The target is a response regulatory domain-containing protein from Hyphomicrobium, possibly just one domain of it. The site combines a hydrophobic patch on one helix with nearby loops and several acidic side chains.

Target sequence: MFDGNRATVLVVDDEIFVRMDLVDALAAAGYTTREAGCAAEAIEVLEQQADIAVLFTDIQMPGSMDGLALAHYVREMWPPIAIVISSGNCSPAVDDLPSGAQFLAKPYSREDFSRTLELVESRIATC

Starting binder, a 65-residue helical minibinder: SYHLSPENRRIANRLEADIRRVSLAQADRVMEQLLEFVEANGGDEPEMIDLWDAVVEVYEEKRAQ

Here is the predicted structure of the unmutated complex.
Amino acid sequence: MFDGNRATVLVVDDEIFVRMDLVDALAAAGYTTREAGCAAEAIEVLEQQADIAVLFTDIQMPGSMDGLALAHYVREMWPPIAIVISSGNCSPAVDDLPSGAQFLAKPYSREDFSRTLELVESRIATC
Amino acid sequence: SYHLSPENRRIANRLEADIRRVSLAQADRVMEQLLEFVEANGGDEPEMIDLWDAVVEVYEEKRAQ
């Protein structure tokens, strides 16, 4: 069987139990994951790991840079990386999202999660 | 040694790995989140006490560095 090499996903969330649940869901779907607890750590990971194809970040994180700011930074610094922004409390205006980013509102169904990942993989394939 | 369910051993392992990796300030936040988790899941239950104690051990090792 050819190894269908799934994208590597950087999961960014300061809430460790939420992050663990997302990592578990991605692993069950066959993805390799990297983790960060804040935007600064995420940027360090991206600078050190060339294999990251997807940023999956929560929008609300404490610190000088939140998840939306991180997403904009990643769009600028690593244009090929697909971006998913997740939130439980707000729906950002479409204009506030970086170009081509997917938004996934919590709580999300397995179907919504899978559909979002399919869209992300389609974007990676065209880059 | 602690008597953890397979699920709680998995949780402890991941929290311990996070604590070892991050700054002490971030480890403090991990412990705050663990406390909230423990309180939400029957904080005085033996399994929750054992989970807390297992992770606290790694946290205290980090503080001692």

All structures and binding changes here were predicted by computation, not observed. Each variant was made from, and compared with, the best design at that point, the parent.

The first variant was R14N/Q33K. Binder R14, on helix 1, lay against target M20 and formed a salt bridge with D24; Q33, on helix 2, touched target I16 and hydrogen-bonded to the backbone of D14 and I16. The prediction had binding sharply down. No reliable complex emerged, perhaps because two polar anchors changed at once.

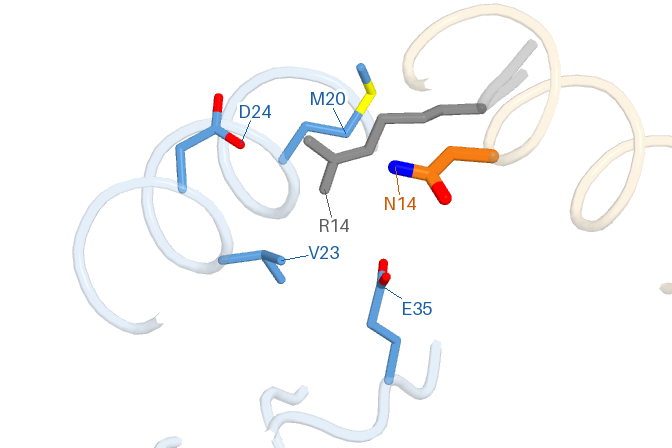
R14N near target M20, V23, D24 and E35, with the old side chain gray, the new one orange and target residues blue. These views use one predicted model apiece and draw its polar contacts as dashes; the description keeps to bonds found in a majority of the models.

In I11V/Q26F, binder I11 had rested on target F17, while Q26 only grazed target C38. Predicted affinity sank below the parent's. V11 still reached F17, F26 lay against C38, and binder R29 picked up target P62, so the contacts did not explain the loss.

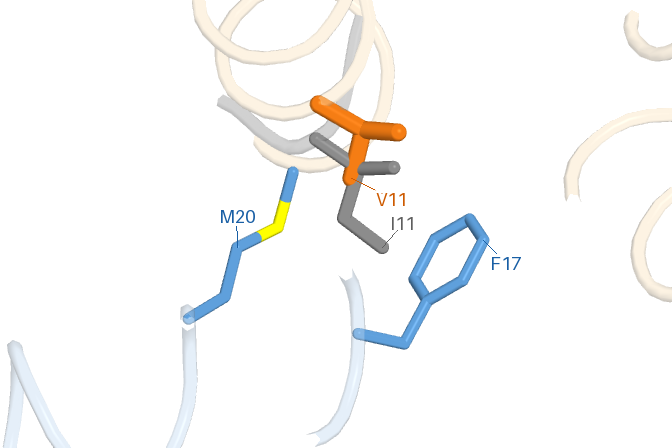
I11V beside target F17 and M20.

W52Y changed a helix 3 residue with no lasting target contact. Carrying it, the binder was probably no different from the parent. The tyrosine also stayed clear of the target, and the mutation was set aside.

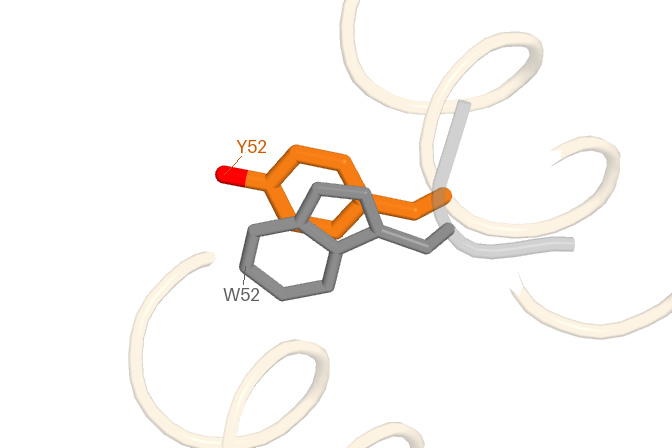
W52Y, with no target residue near enough to draw.

L15Y/D18E altered two helix 1 positions. L15 sat on target I16 and F17; D18 touched I16 and paired with target R19, close to the like charge of target E35. Relative to the parent, the pair probably bound far worse. The binder found no convincing placement. Tyrosine may have crowded the patch, though this variant could not separate the mutations.

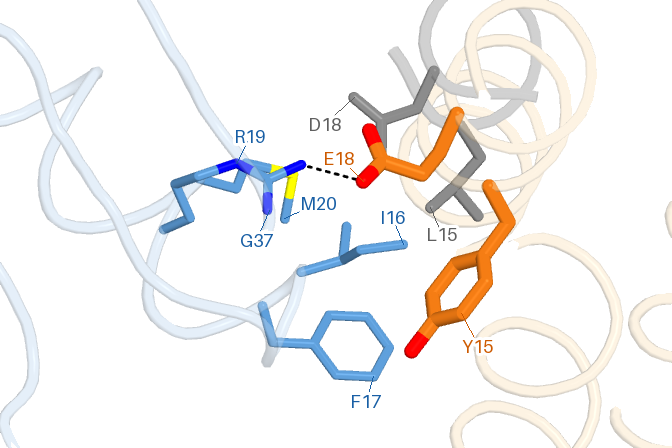
L15Y and D18E among target I16, F17, R19, M20 and G37.

R10E reversed the charge of a helix 1 residue that formed a salt bridge with target D24. Predicted affinity climbed, and this became the parent. E10 made no persistent contact, but binder R14 gained a hydrogen bond to the backbone of target M20. Possibly R14 settled better once it no longer shared D24 with another arginine.

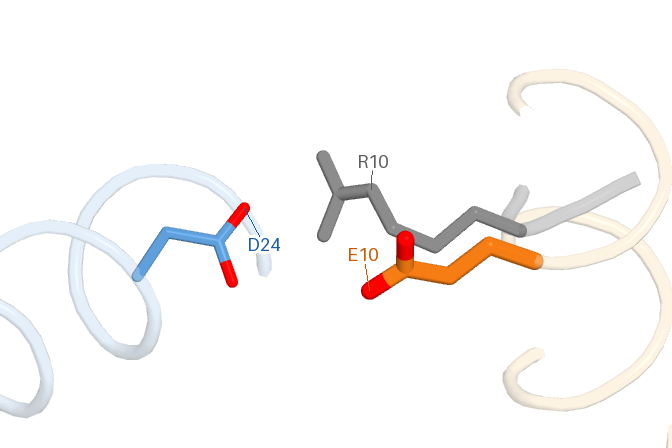
R10E near target D24.

R21A/L34M replaced binder R21, which paired with target E41 despite lying near target R19, and L34, which brushed target F17. The computed binding was greatly weakened. A21 lost touch with the target while M34 remained marginal, making the missing salt bridge the likelier cause.

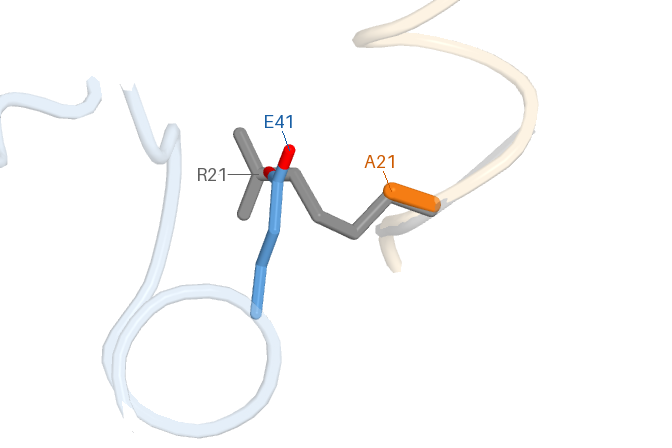
R21A near target E41, with the old binder laid onto the new pose.

D18E/L35R lengthened the binder's acid at target I16 and R19 and changed a helix 2 leucine with no steady contact. The prediction had binding up, and both mutations were carried forward. E18 kept both partners and was no longer close to target E35; R35 stayed off the interface. Less repulsion could explain the gain, though R35 might have helped against this acidic target. In hindsight, L15Y looked the likelier problem in the earlier pair.

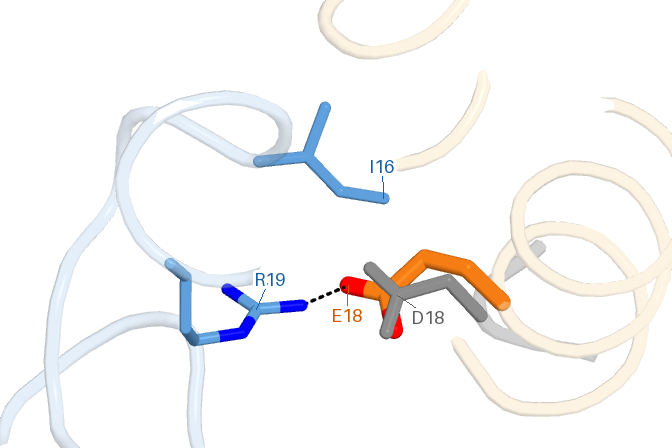
D18E beside target I16 and R19.

E18D/Q33K shortened that acid again and replaced binder Q33, which held the target backbone and touched I16 and F17. The variant's affinity probably fell far below the parent's. No dependable pose was found. Aspartate at 18 had docked before, so suspicion fell on lysine, which cannot both donate and accept hydrogen bonds as an amide does.

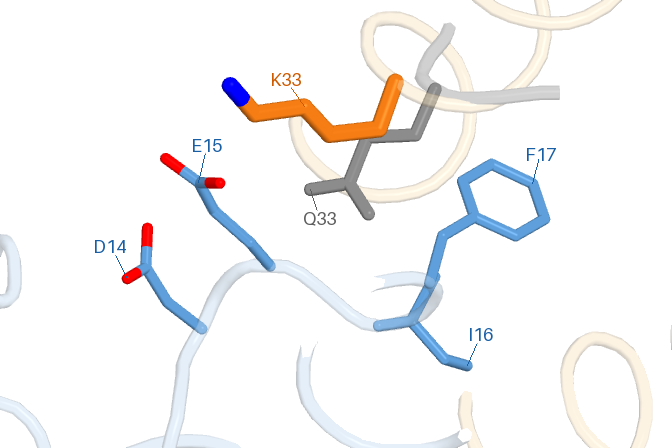
Q33K against target D14, E15, I16 and F17.

R14Y/L34F put aromatics in place of binder R14, which engaged target M20 and D24, and L34, at the edge of target F17. Carrying both, the binder was probably about as strong as the parent, which stayed. Y14 spread over target I16, M20 and E35 and hydrogen-bonded to E35, while F34 remained peripheral and binder L15 lost M20. The new contacts seemed to offset the lost ones.

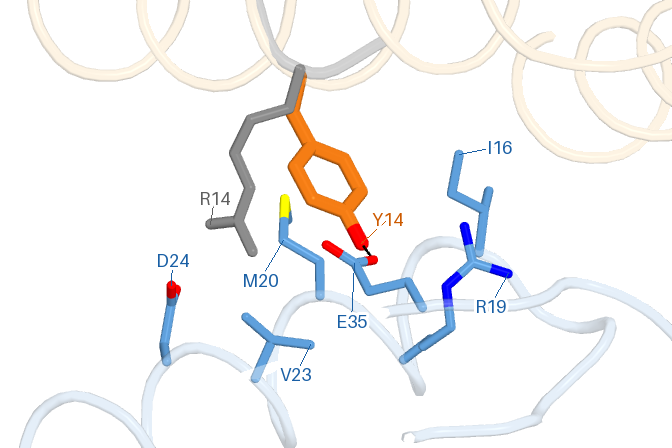
R14Y among target I16, R19, M20, V23, D24 and E35.

E18F/Q26F replaced the binder's partner for target I16 and R19, along with the glutamine skimming target C38. Relative to the parent, it probably bound much worse. No credible complex formed. F26 had docked in an earlier variant, which pointed toward the loss of the acid facing R19.

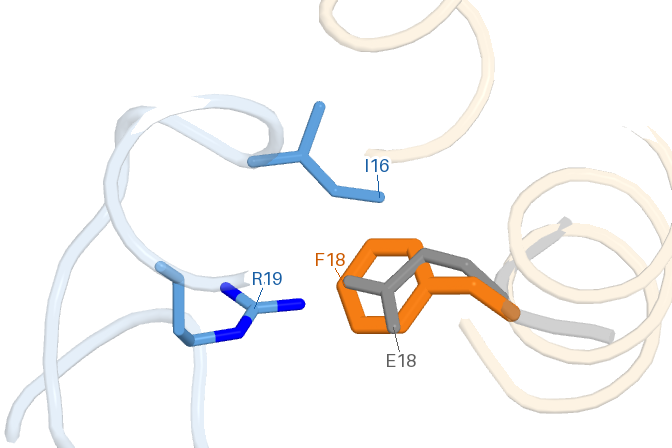
E18F near target I16 and R19, with the variant laid onto the earlier design's pose.

E18L/Q33F made two polar binder residues hydrophobic: the salt-bridge partner of target R19 and the amide on the backbone of target D14 and I16. Predicted affinity dropped steeply. The pose became uncertain, plausibly because neither replacement could satisfy those polar groups.

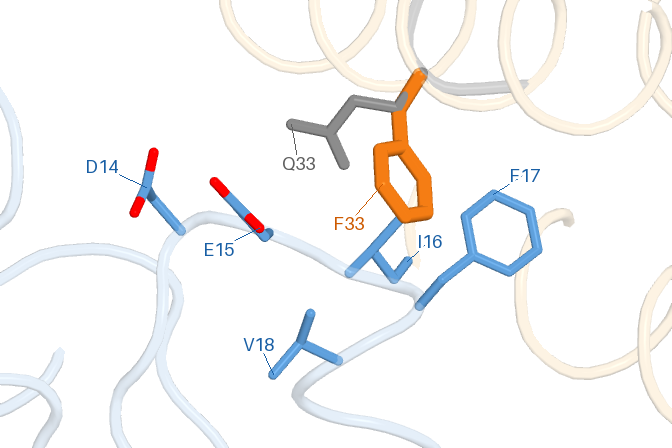
Q33F near target D14, E15, I16, F17 and V18, with the variant laid onto the earlier design's pose.

L15M/Q33D changed binder L15, by then touching target I16, F17 and M20, together with the backbone-binding Q33. The computed binding was weakened. M15 missed M20, and D33 kept its packing and the hydrogen bond to target I16 but lost the one to D14. A shorter, negative side chain may fit poorly beside that acidic loop, though methionine could also have contributed.

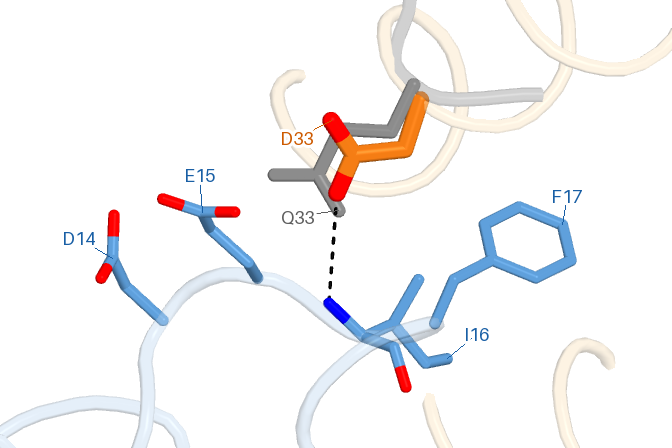
Q33D against target D14, E15, I16 and F17.

Q26R/W52Y combined a change at the binder's faint contact with target C38 and the noncontacting helix 3 swap. The prediction had binding up, making this the parent. R26 lay against target G37 and formed a salt bridge with E41, despite approaching target R19. Y52 still had no steady contact and had been neutral alone, so the arginine probably supplied the gain.

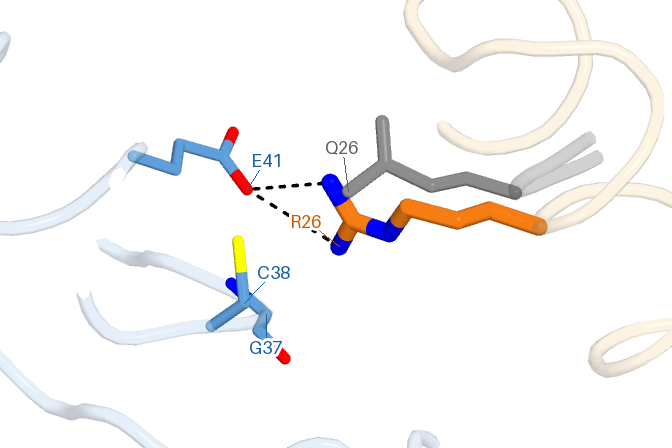
Q26R beside target G37, C38 and E41.

E18P placed proline in helix 1, where glutamate met target I16 and R19. The variant's affinity probably sank far beneath the parent's. It had no trustworthy pose; proline removed the charge and may also have distorted the helix.

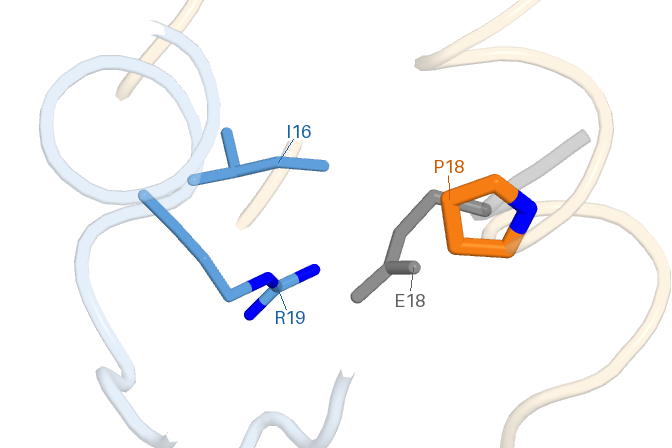
E18P near target I16 and R19.

R21F/F37Y replaced one of the binder's partners for target E41 and added a hydroxyl to the helix 2 ring resting on target F17. Carrying these, the binder was probably weaker than the parent. F21 only grazed E41, Y37 kept F17, and binder Q33 lost its F17 contact. As with alanine at 21, the missing salt bridge was a plausible cost, though tyrosine was not cleared.

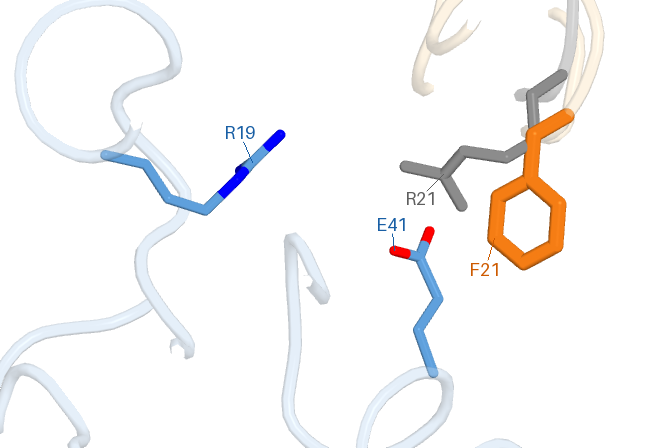
R21F near target R19 and E41.

L15V/R26D shrank the binder's leucine on target I16, F17 and M20 and reversed the charge facing target G37 and E41. Relative to the parent, it probably bound about the same, and it was not kept. V15 lost M20, D26 disengaged, and binder R29 lost a salt bridge with target D14, while binder L34 gained packing on F17. That gain hardly explained the even result, which suggested that the salt bridge from R26 was dispensable.

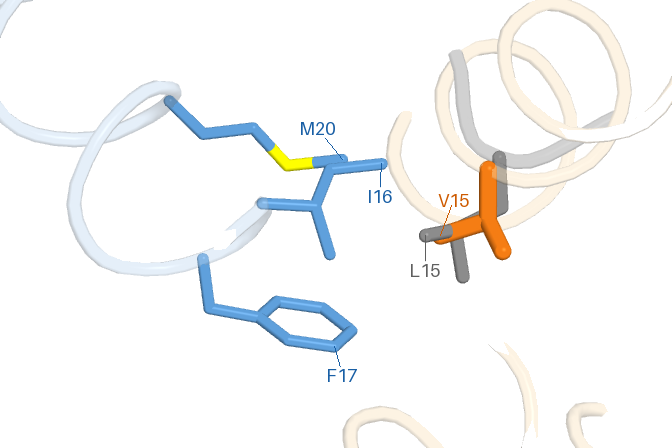
L15V against target I16, F17 and M20.

L15E/Q33I exchanged polarities at binder L15, on the hydrophobic patch, and Q33, which bonded to the target backbone and touched E15, I16 and F17. Predicted affinity fell heavily. No reliable docking remained; burying an acid and removing the hydrogen-bonding amide could each have been responsible.

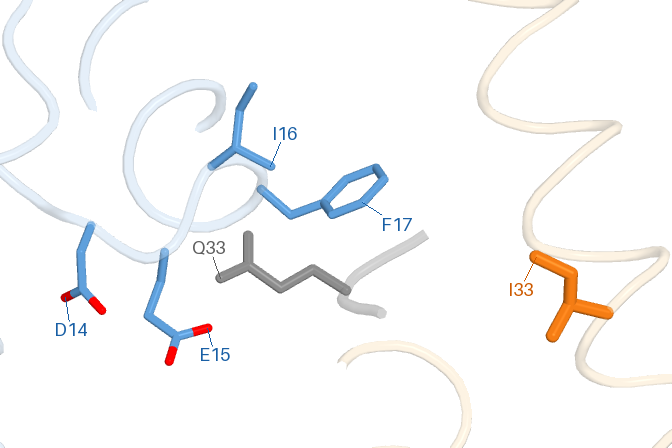
Q33I near target D14, E15, I16 and F17, with the variant laid onto the earlier design's pose.

R14Q alone replaced the binder arginine that touched target M20, bonded to its backbone and paired with D24. The computed binding was weakened. Q14 retained only the packing on M20, apparently losing the polar interactions without the compensation tyrosine had found.

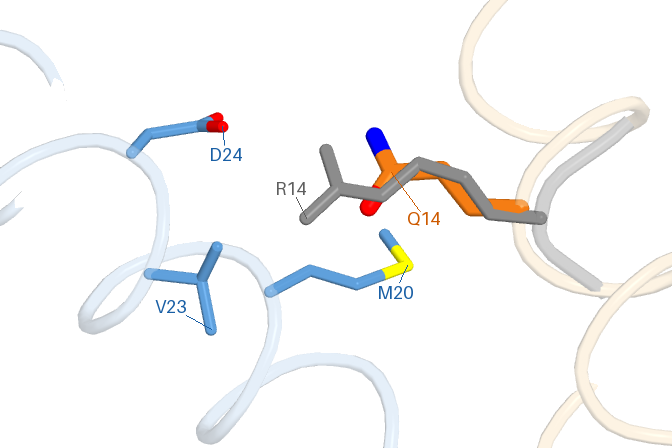
R14Q beside target M20, V23 and D24.

R14L/F37Y changed that same arginine and the binder phenylalanine on target F17. The prediction had binding sharply down. L14 touched only target M20, and Y37 stayed on F17. Losing the polar bonds at 14 probably hurt again, with an unknown share due to tyrosine.

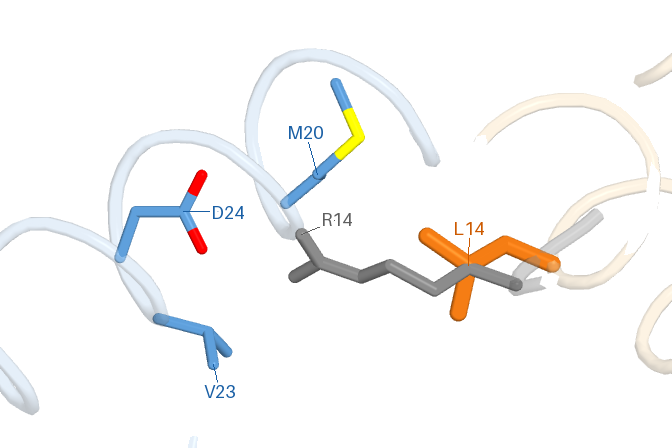
R14L beside target M20, V23 and D24.

The best design was therefore the starting binder with R10E/D18E/Q26R/L35R/W52Y. It had a confidently modelled interface and was predicted to bind far better than the start.

Final sequence: SYHLSPENREIANRLEAEIRRVSLARADRVMEQLREFVEANGGDEPEMIDLYDAVVEVYEEKRAQ

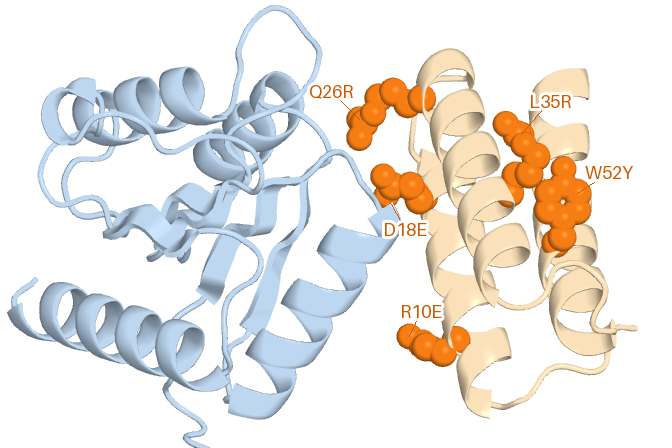
The final complex, with the target pale blue, the binder pale orange and side chains that differ from the start as orange spheres.

The predictions favored a hydrophobic center surrounded by well-matched polar partners. Binder I11, L15 and F37 covered target F17, with L15 also reaching I16 and M20. Position 15 appeared to suit a modest aliphatic side chain, while variants carrying tyrosine or glutamate there lost their pose. Every variant replacing binder Q33 fared worse, always alongside another mutation, which argued for keeping its amide on the backbone of target D14 and I16.

Around that center, the predictions favored an acid at binder 18, preferably glutamate, for target R19, and arginine at 14 for target M20 and D24, with tyrosine a possible alternative. Arginine at 21 suited target E41; R26 added a less essential bridge to it, and binder R29 paired with target D14. The changes to avoid were proline at 18, hydrophobic replacements that left polar partners unsatisfied, and a second arginine facing target D24 from position 10, where glutamate was predicted to do better.